A binder to this site on competence protein ComFB, from Eubacteriales, faces a mixed chemical problem: nonpolar side chains on the target's helices lie among acidic and basic ones, so covering the former means accommodating the latter. The binder is a 112-residue nanobody, numbered sequentially along its chain and not by an antibody scheme. All structures and outcomes here are computed, and none has been measured.

The target sequence, possibly one domain of the protein, is: MQIHNVMEDFVLDILDDTLKRMPDFCQCEQCRMDVAALILNDVKPHYVVSEKGYAFSKANLLSRQFKTDLTAEVIKAVMVVSENPRHSKEESVITK

The starting design is: EVQLVESGGGLVQAGGSLRLSCVASGIPIELLYLAWYRQPPGNERDWVATIYQTNIRYADSVKGRFTVSRDNAKNTLYLQMNSLEPEDTATYYCWDLIYDIWGQGTLVTVSS

Modelled complex:
Amino acid sequence: MQIHNVMEDFVLDILDDTLKRMPDFCQCEQCRMDVAALILNDVKPHYVVSEKGYAFSKANLLSRQFKTDLTAEVIKAVMVVSENPRHSKEESVITK
Amino acid sequence: EVQLVESGGGLVQAGGSLRLSCVASGIPIELLYLAWYRQPPGNERDWVATIYQTNIRYADSVKGRFTVSRDNAKNTLYLQMNSLEPEDTATYYCWDLIYDIWGQGTLVTVSS
Repeated sequence: MQIHNVMEDFVLDILDDTLKRMPDFCQCEQCRMDVAALILNDVKPHYVVSEKGYAFSKANLLSRQFKTDLTAEVIKAVMVVSENPRHSKEESVITK
Repeated sequence: EVQLVESGGGLVQAGGSLRLSCVASGIPIELLYLAWYRQPPGNERDWVATIYQTNIRYADSVKGRFTVSRDNAKNTLYLQMNSLEPEDTATYYCWDLIYDIWGQGTLVTVSS
């Protein structure tokens, strides 16, 4: 039996979808993880201990409103990270 | 329900100007992550510009010619297009990332 914060999974899924639609911002793994950390430190965690608890949480938490709210948080975090990226400047934001 | 409606497209001669509008309903426009995209005939949609809060970004192909602005009282996003070229001919779309909502588009045709 292993305790798991389901927000890690939900945040990463929504983060990846959101970043794909923000191509003028850096897509590298370091920036992705920096954004994920900012979001996870700012949202309320939701712990489960079983696959049934996970499935229940997914069914009850992943509403359209929850996805919209989390997308807004992802956008804010992307703005913060893009002002102070931690990778080399050769790994630049893709501008369109 | 959030909706976006574009207007202001039309026919304009090269070198001319045109202002597009995108009216949001269902939510205050200042809360949205808004972008202009355009789809030239027979091509994919290309990103034009983005506005979120005070952050505004432009595609290189339009920098210096296009200006994005927002009127929160009218819940309207604008795209001011100056020094238009035939290559700017496209259907222009307003899009919001947060709700993933597209407008219906407004056609801009730039004649030589």

Histidine in place of Tyr33, in CDR1, is predicted to rank far below the starting design. The tyrosine lies against the target's Met22, Ile75 and Met79, whereas the variant has no reliable binding pose. A polar imidazole probably suits this nonpolar patch poorly. The starting sequence remains the working design.

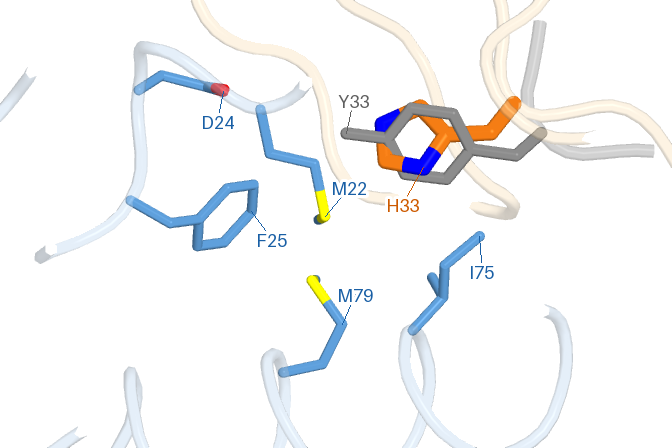
Histidine (new, orange) in place of Tyr33 (old, gray), with target residues (blue) including Met22, Ile75 and Met79. Each close-up shows one of several predicted models, with close polar atoms joined by dashes; only those that persist from model to model count as bonds in the text.

In this binder, valine in place of Tyr52 and tryptophan in place of Asn55 in CDR2, with arginine in place of Tyr99 in CDR3, boost predicted binding. Valine keeps the tyrosine's contacts with the target's Ile75 and Met79. Asn55 only grazes target Met79, but tryptophan covers Met79, Val80 and Glu83, while Arg99 retains little of the old contact with target Thr68. The pose shifts, and binder Arg57 trades its salt bridge to target Asp24 for one to Glu83. The broad indole is a plausible source of the gain, although this variant cannot separate the swaps. All three enter the working design.

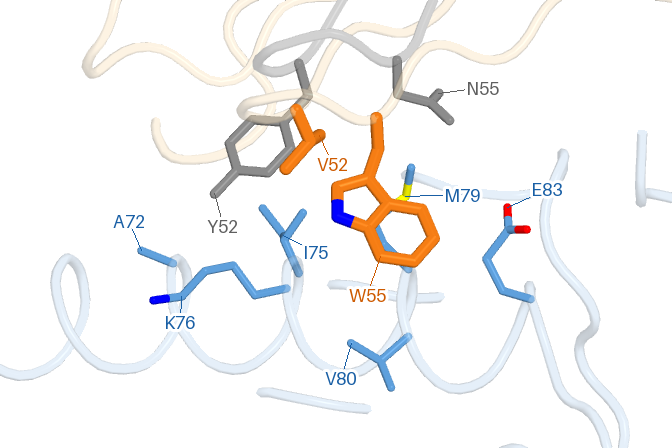
Valine in place of Tyr52 and tryptophan in place of Asn55, with target residues including Ile75, Met79, Val80 and Glu83.

The expected effect on affinity of alanine in place of Arg57, serine in place of Leu97 and valine in place of Ile98 is strongly detrimental. In the working design, Arg57 pairs with target Glu83, while the two CDR3 residues rest on the target's Ile75 (Leu97) and Thr68, Thr71 and Ala72 (Ile98). Losing a charge and nonpolar bulk together may explain why the variant finds no dependable pose.

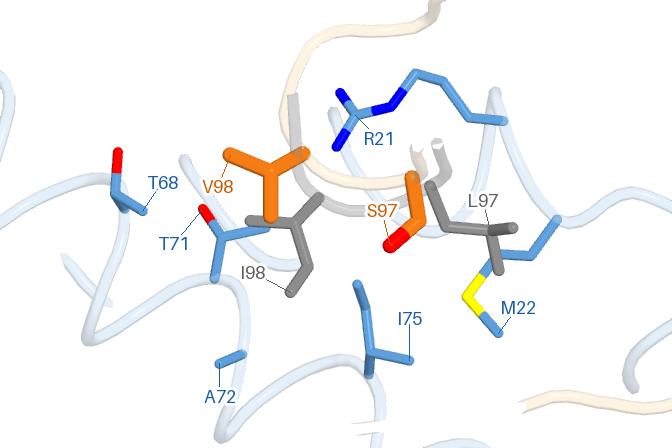
Serine in place of Leu97 and valine in place of Ile98, with target residues including Thr68, Thr71, Ala72 and Ile75.

With valine in place of Tyr33 and glutamine in place of Trp95, in CDR3, modelled binding improves. Valine keeps the target's Ala72 and Ile75 but not Lys76, and glutamine gives up the tryptophan's contact with target Arg21. In the framework, binder Trp47 gains a backbone hydrogen bond to target Asp24, and binder Asp46 gains a salt bridge to target Lys96, despite nearing the like-charged Asp24. Smaller side chains may let the framework settle against the target's loops. Both swaps are carried forward.

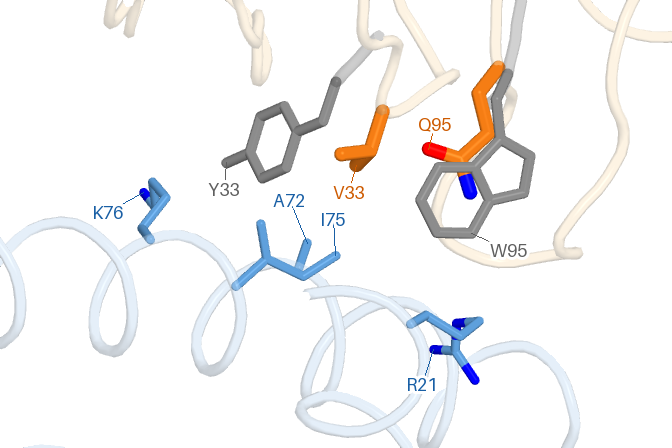
Valine in place of Tyr33 and glutamine in place of Trp95, with target Arg21, Ala72, Ile75 and Lys76.

Prediction places isoleucine in place of Arg57, tryptophan in place of Leu97 and asparagine in place of Ile98 below the working design. The pose shifts, with Ile57 lying on the target's Met22, Phe25, Ile75 and Met79 and Trp97 reaching target Thr18 and Thr71. However, the salt bridge to target Glu83 and the Trp47 backbone bond disappear, and Asn98 only brushes the helix that isoleucine rests on. The added nonpolar contact apparently fails to repay these losses.

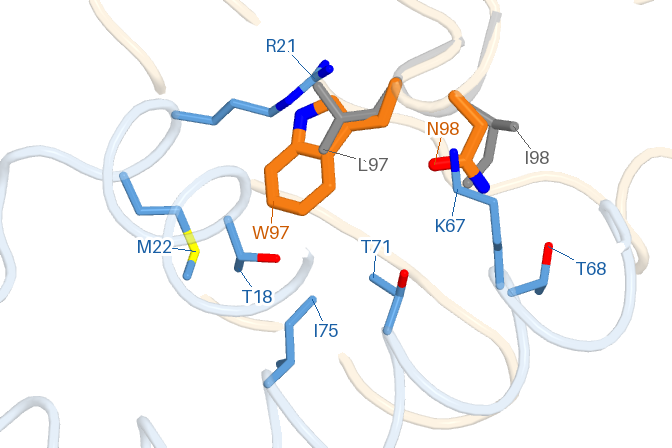
Tryptophan in place of Leu97 and asparagine in place of Ile98, with the old binder laid onto the new pose near target Arg21, Thr71 and Ile75.

Tyrosine in place of Arg57, isoleucine in place of Leu97 and serine in place of Asp100, in CDR3, sharply reduce predicted binding. No credible pose emerges. The swaps remove the charge facing target Glu83, alter the branching beside target Met22 and Ile75, and take an acid away from target Arg21. Any of these could contribute.

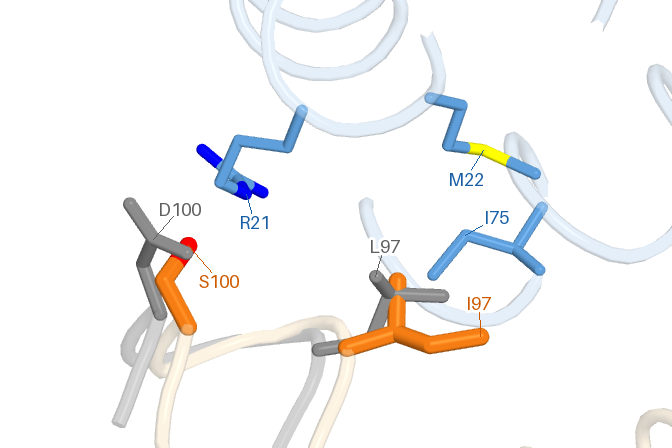
Isoleucine in place of Leu97 and serine in place of Asp100, with target Arg21, Met22 and Ile75.

The computed effect on affinity of arginine in place of Leu97 is severely detrimental. Leucine touches the target's Met22 and Ile75 and makes a backbone hydrogen bond to its Arg21, whereas the variant cannot be placed with confidence. A long cation is probably unwelcome on a nonpolar patch bordered by another arginine.

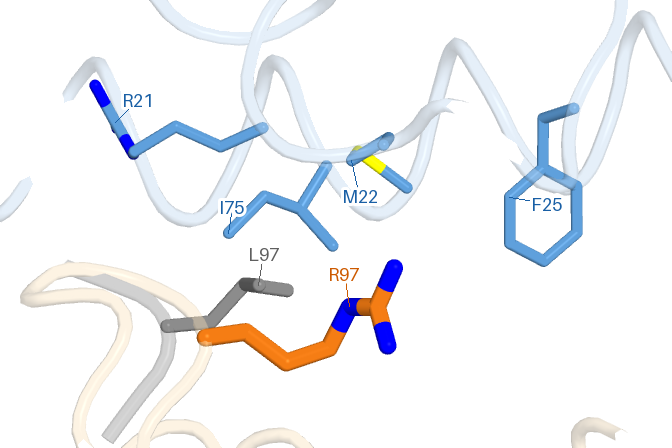
Arginine in place of Leu97, with target Arg21, Met22, Phe25 and Ile75.

With tyrosine in place of Val33, glutamine in place of Trp55 and tryptophan in place of Gln95, predicted binding suffers. The restored aromatics regain the target's Lys76 and Arg21, but the Trp47 backbone bond to target Asp24 is lost. Gln55 touches only Met79, where tryptophan spans the target's Lys76, Met79 and Val80. Either the returning bulk or the reduced coverage could be responsible.

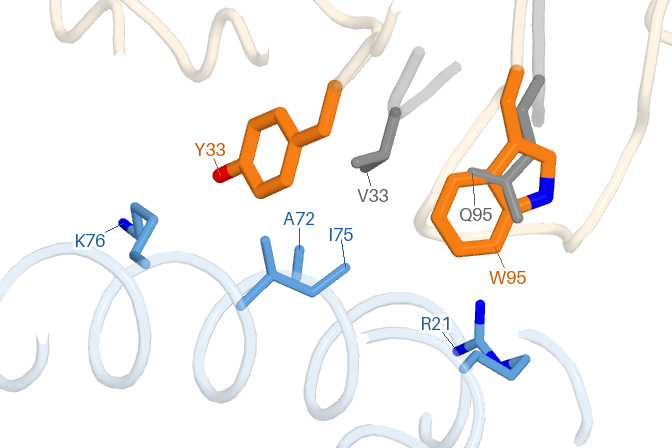
Tyrosine in place of Val33 and tryptophan in place of Gln95, with target Arg21, Ala72, Ile75 and Lys76.

Serine in place of Ile98 ranks below the working design in the prediction. Position 98 gains a backbone hydrogen bond to target Arg21 but no longer rests on target Thr71. This single swap suggests that nonpolar contact with the helix is worth more here than the extra bond.

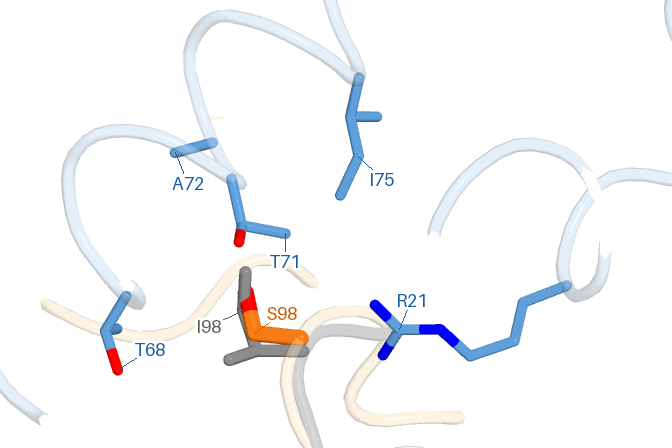
Serine in place of Ile98, with target residues including Arg21 and Thr71.

In this binder, phenylalanine in place of Leu97, valine in place of Ile98 and tyrosine in place of Asp100 reduce modelled binding. Phe97 adds the target's Thr18 and Thr71, Val98 adds its Thr68, and Tyr100 stays against its Arg21 without the complementary charge. Meanwhile binder Val33 loses target Ile75, and binder Trp55 loses target Val80. A bulkier CDR3 may disturb the seating of the other loops.

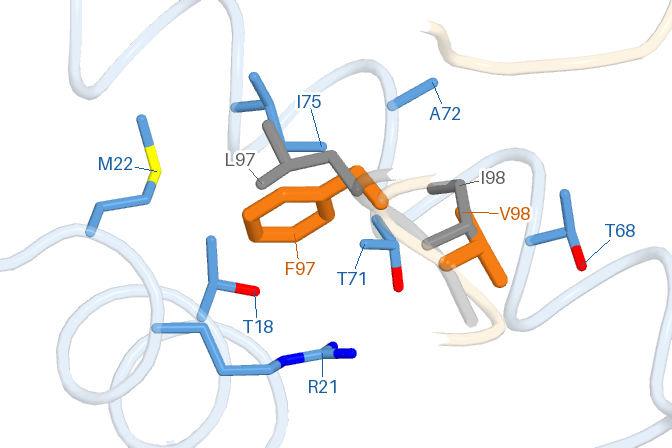
Phenylalanine in place of Leu97 and valine in place of Ile98, with target residues including Thr18, Thr68, Thr71 and Ile75.

The expected effect on affinity of lysine in place of Trp55 is detrimental. Lysine still reaches the target's Lys76, Met79 and Val80 and adds a salt bridge to its Glu83, but the Trp47 backbone bond is lost. A flexible chain likely covers this surface less well than a flat indole, and the new ion pair does not compensate.

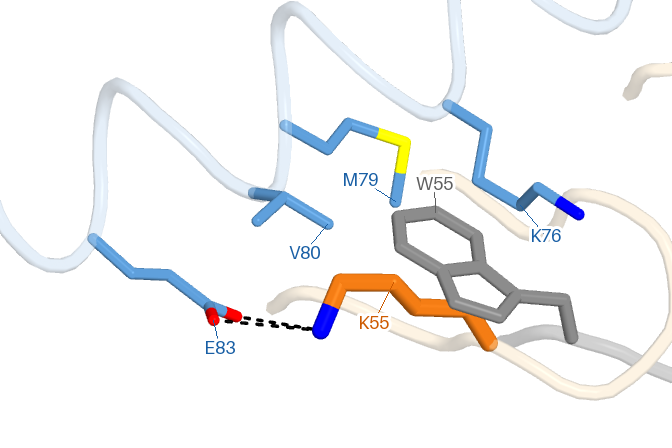
Lysine in place of Trp55, with target Lys76, Met79, Val80 and Glu83.

With alanine in place of Leu97, computed binding improves. Alanine keeps the backbone hydrogen bond to target Arg21 while giving up the target's Met22 and Ile75. Binder Val33 also leaves Ile75, and framework Glu44 gains contact with target Lys96. The contacts do not readily explain the gain, though they suggest that the leucine side chain is dispensable. Ala97 joins the working design.

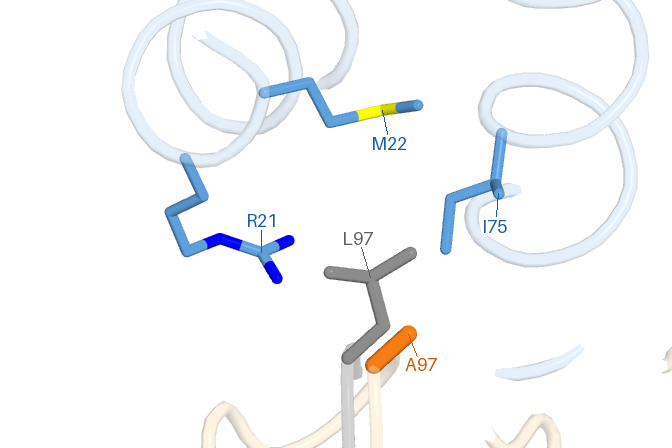
Alanine in place of Leu97, with target Arg21, Met22 and Ile75.

Modelling puts histidine in place of Arg57, histidine in place of Ile98 and tryptophan in place of Asp100 far below the working design. The old residues meet the target's Glu83, its Thr68, Thr71 and Ala72, and its Arg21, respectively, whereas the variant has no trustworthy pose. Short, mostly neutral histidine is probably a poor substitute for either arginine or isoleucine, and tryptophan removes an acid, but the effects cannot be separated.

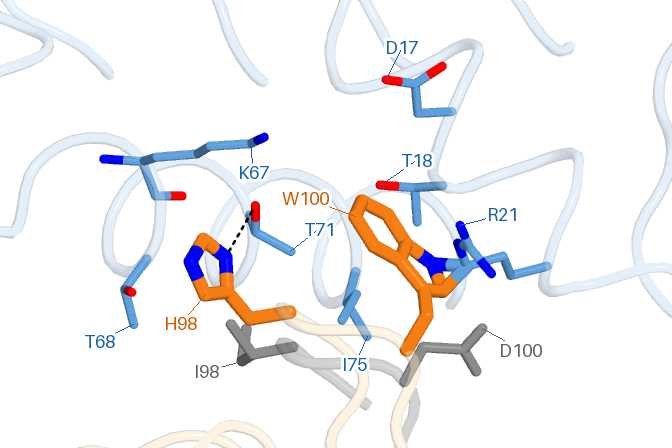
Histidine in place of Ile98 and tryptophan in place of Asp100, with target residues including Arg21, Thr68 and Thr71.

Asparagine in place of Trp55 greatly reduces predicted binding, leaving no reliable pose. A small amide presumably cannot cover the target's Lys76, Met79 and Val80. The starting design does dock with asparagine here, so the remodelled interface appears to have come to depend on the larger residue.

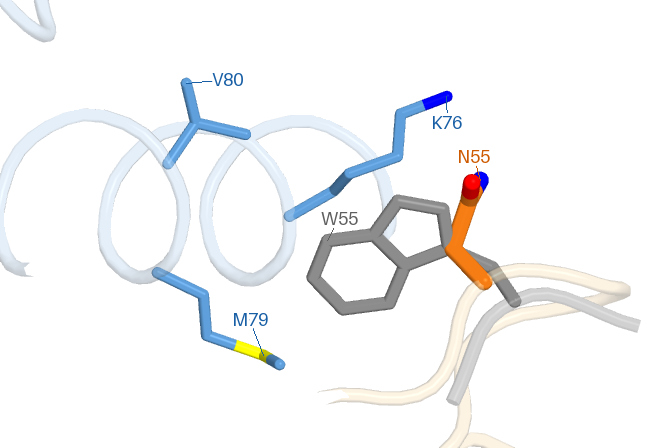
Asparagine in place of Trp55, with target Lys76, Met79 and Val80.

Essentially no effect on affinity is expected from glutamine in place of Arg99. Arginine only skims target Thr68 and glutamine makes no persistent contact, consistent with a position at the edge of the interface. The working design keeps arginine.

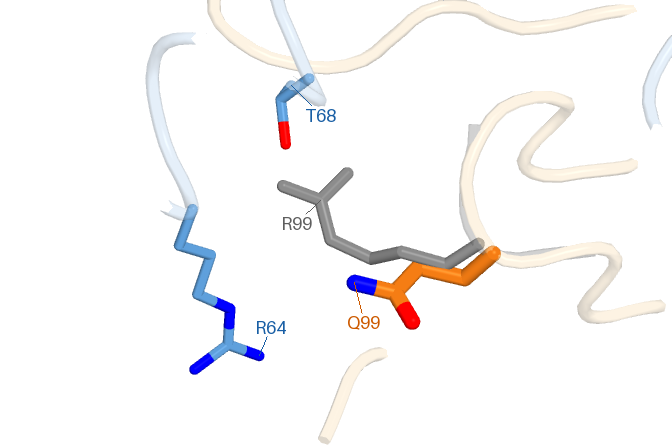
Glutamine in place of Arg99, with target Arg64 and Thr68.

With methionine in place of Val52 and asparagine in place of Ile98, modelled binding suffers badly, and no convincing pose remains. Valine sits against target Lys76, and isoleucine against target Thr68, Thr71 and Ala72. A polar residue at 98 is a likely liability, as with serine, although the longer methionine may also contribute.

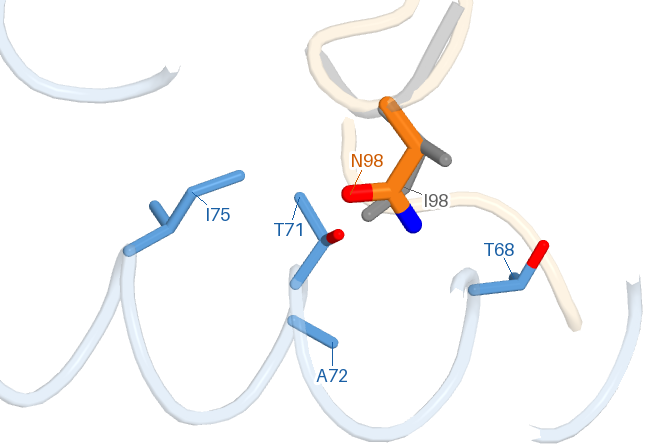
Asparagine in place of Ile98, with the variant laid onto the earlier design's pose beside target Thr68, Thr71, Ala72 and Ile75.

Glutamate in place of Val52, lysine in place of Arg57 and histidine in place of Arg99 together rank far below the working design in the prediction, without a dependable pose. Glutamate might pair with target Lys76 and lysine preserves the charge facing target Glu83, so charge matching alone seems insufficient. Position 99 makes little contact, which points tentatively to the two CDR2 swaps.

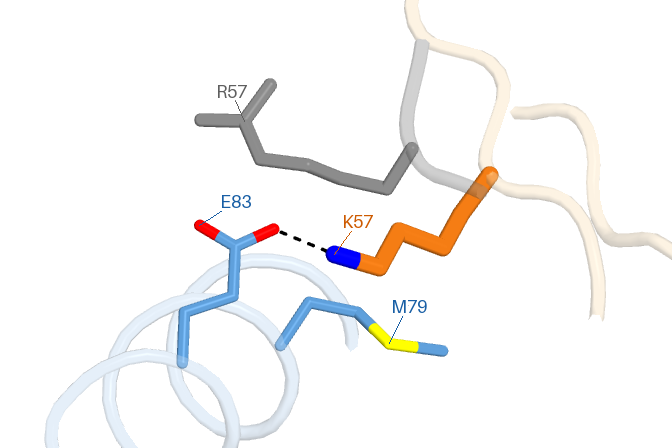
Lysine in place of Arg57, with target Met79 and Glu83.

The best design overall carries Val33, Val52, Trp55, Gln95, Ala97 and Arg99. It is predicted to bind far better than the starting design, although confidence in its interface is only moderate.

Its sequence is: EVQLVESGGGLVQAGGSLRLSCVASGIPIELLVLAWYRQPPGNERDWVATIVQTWIRYADSVKGRFTVSRDNAKNTLYLQMNSLEPEDTATYYCQDAIRDIWGQGTLVTVSS

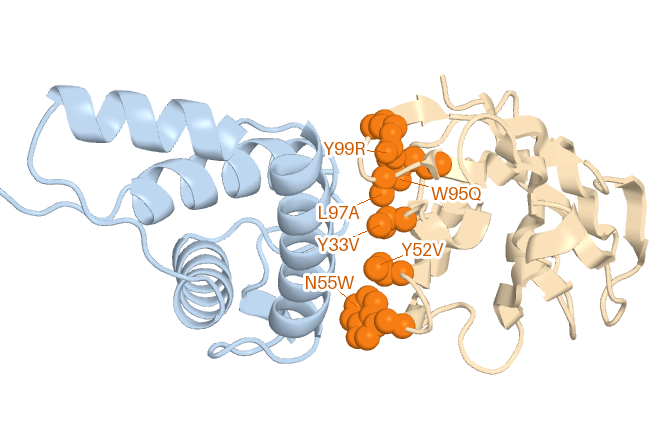
The final complex, with the target in pale blue, the binder in pale orange and side chains that differ from the start as orange spheres.

For this target, the predictions favor a broad aromatic at binder position 55, over the target's Lys76, Met79 and Val80, and a branched nonpolar residue at 98, against its Thr68, Thr71 and Ala72. They favor alanine at 97, where the backbone bonds to target Arg21. Compact residues at 33 and 52, glutamine at 95, Arg57 opposite target Glu83 and Asp100 beside target Arg21 also feature, but these choices are tested only in combination. The framework contributes through Trp47 on the target's Asp24, Phe25 and Met79 and through residues 44 to 46 on its Lys96, while position 99 accepts arginine or glutamine. The predictions argue against histidine at 33, arginine at 97, polar replacements at 55 or 98 and, less certainly, added aromatic bulk in CDR3.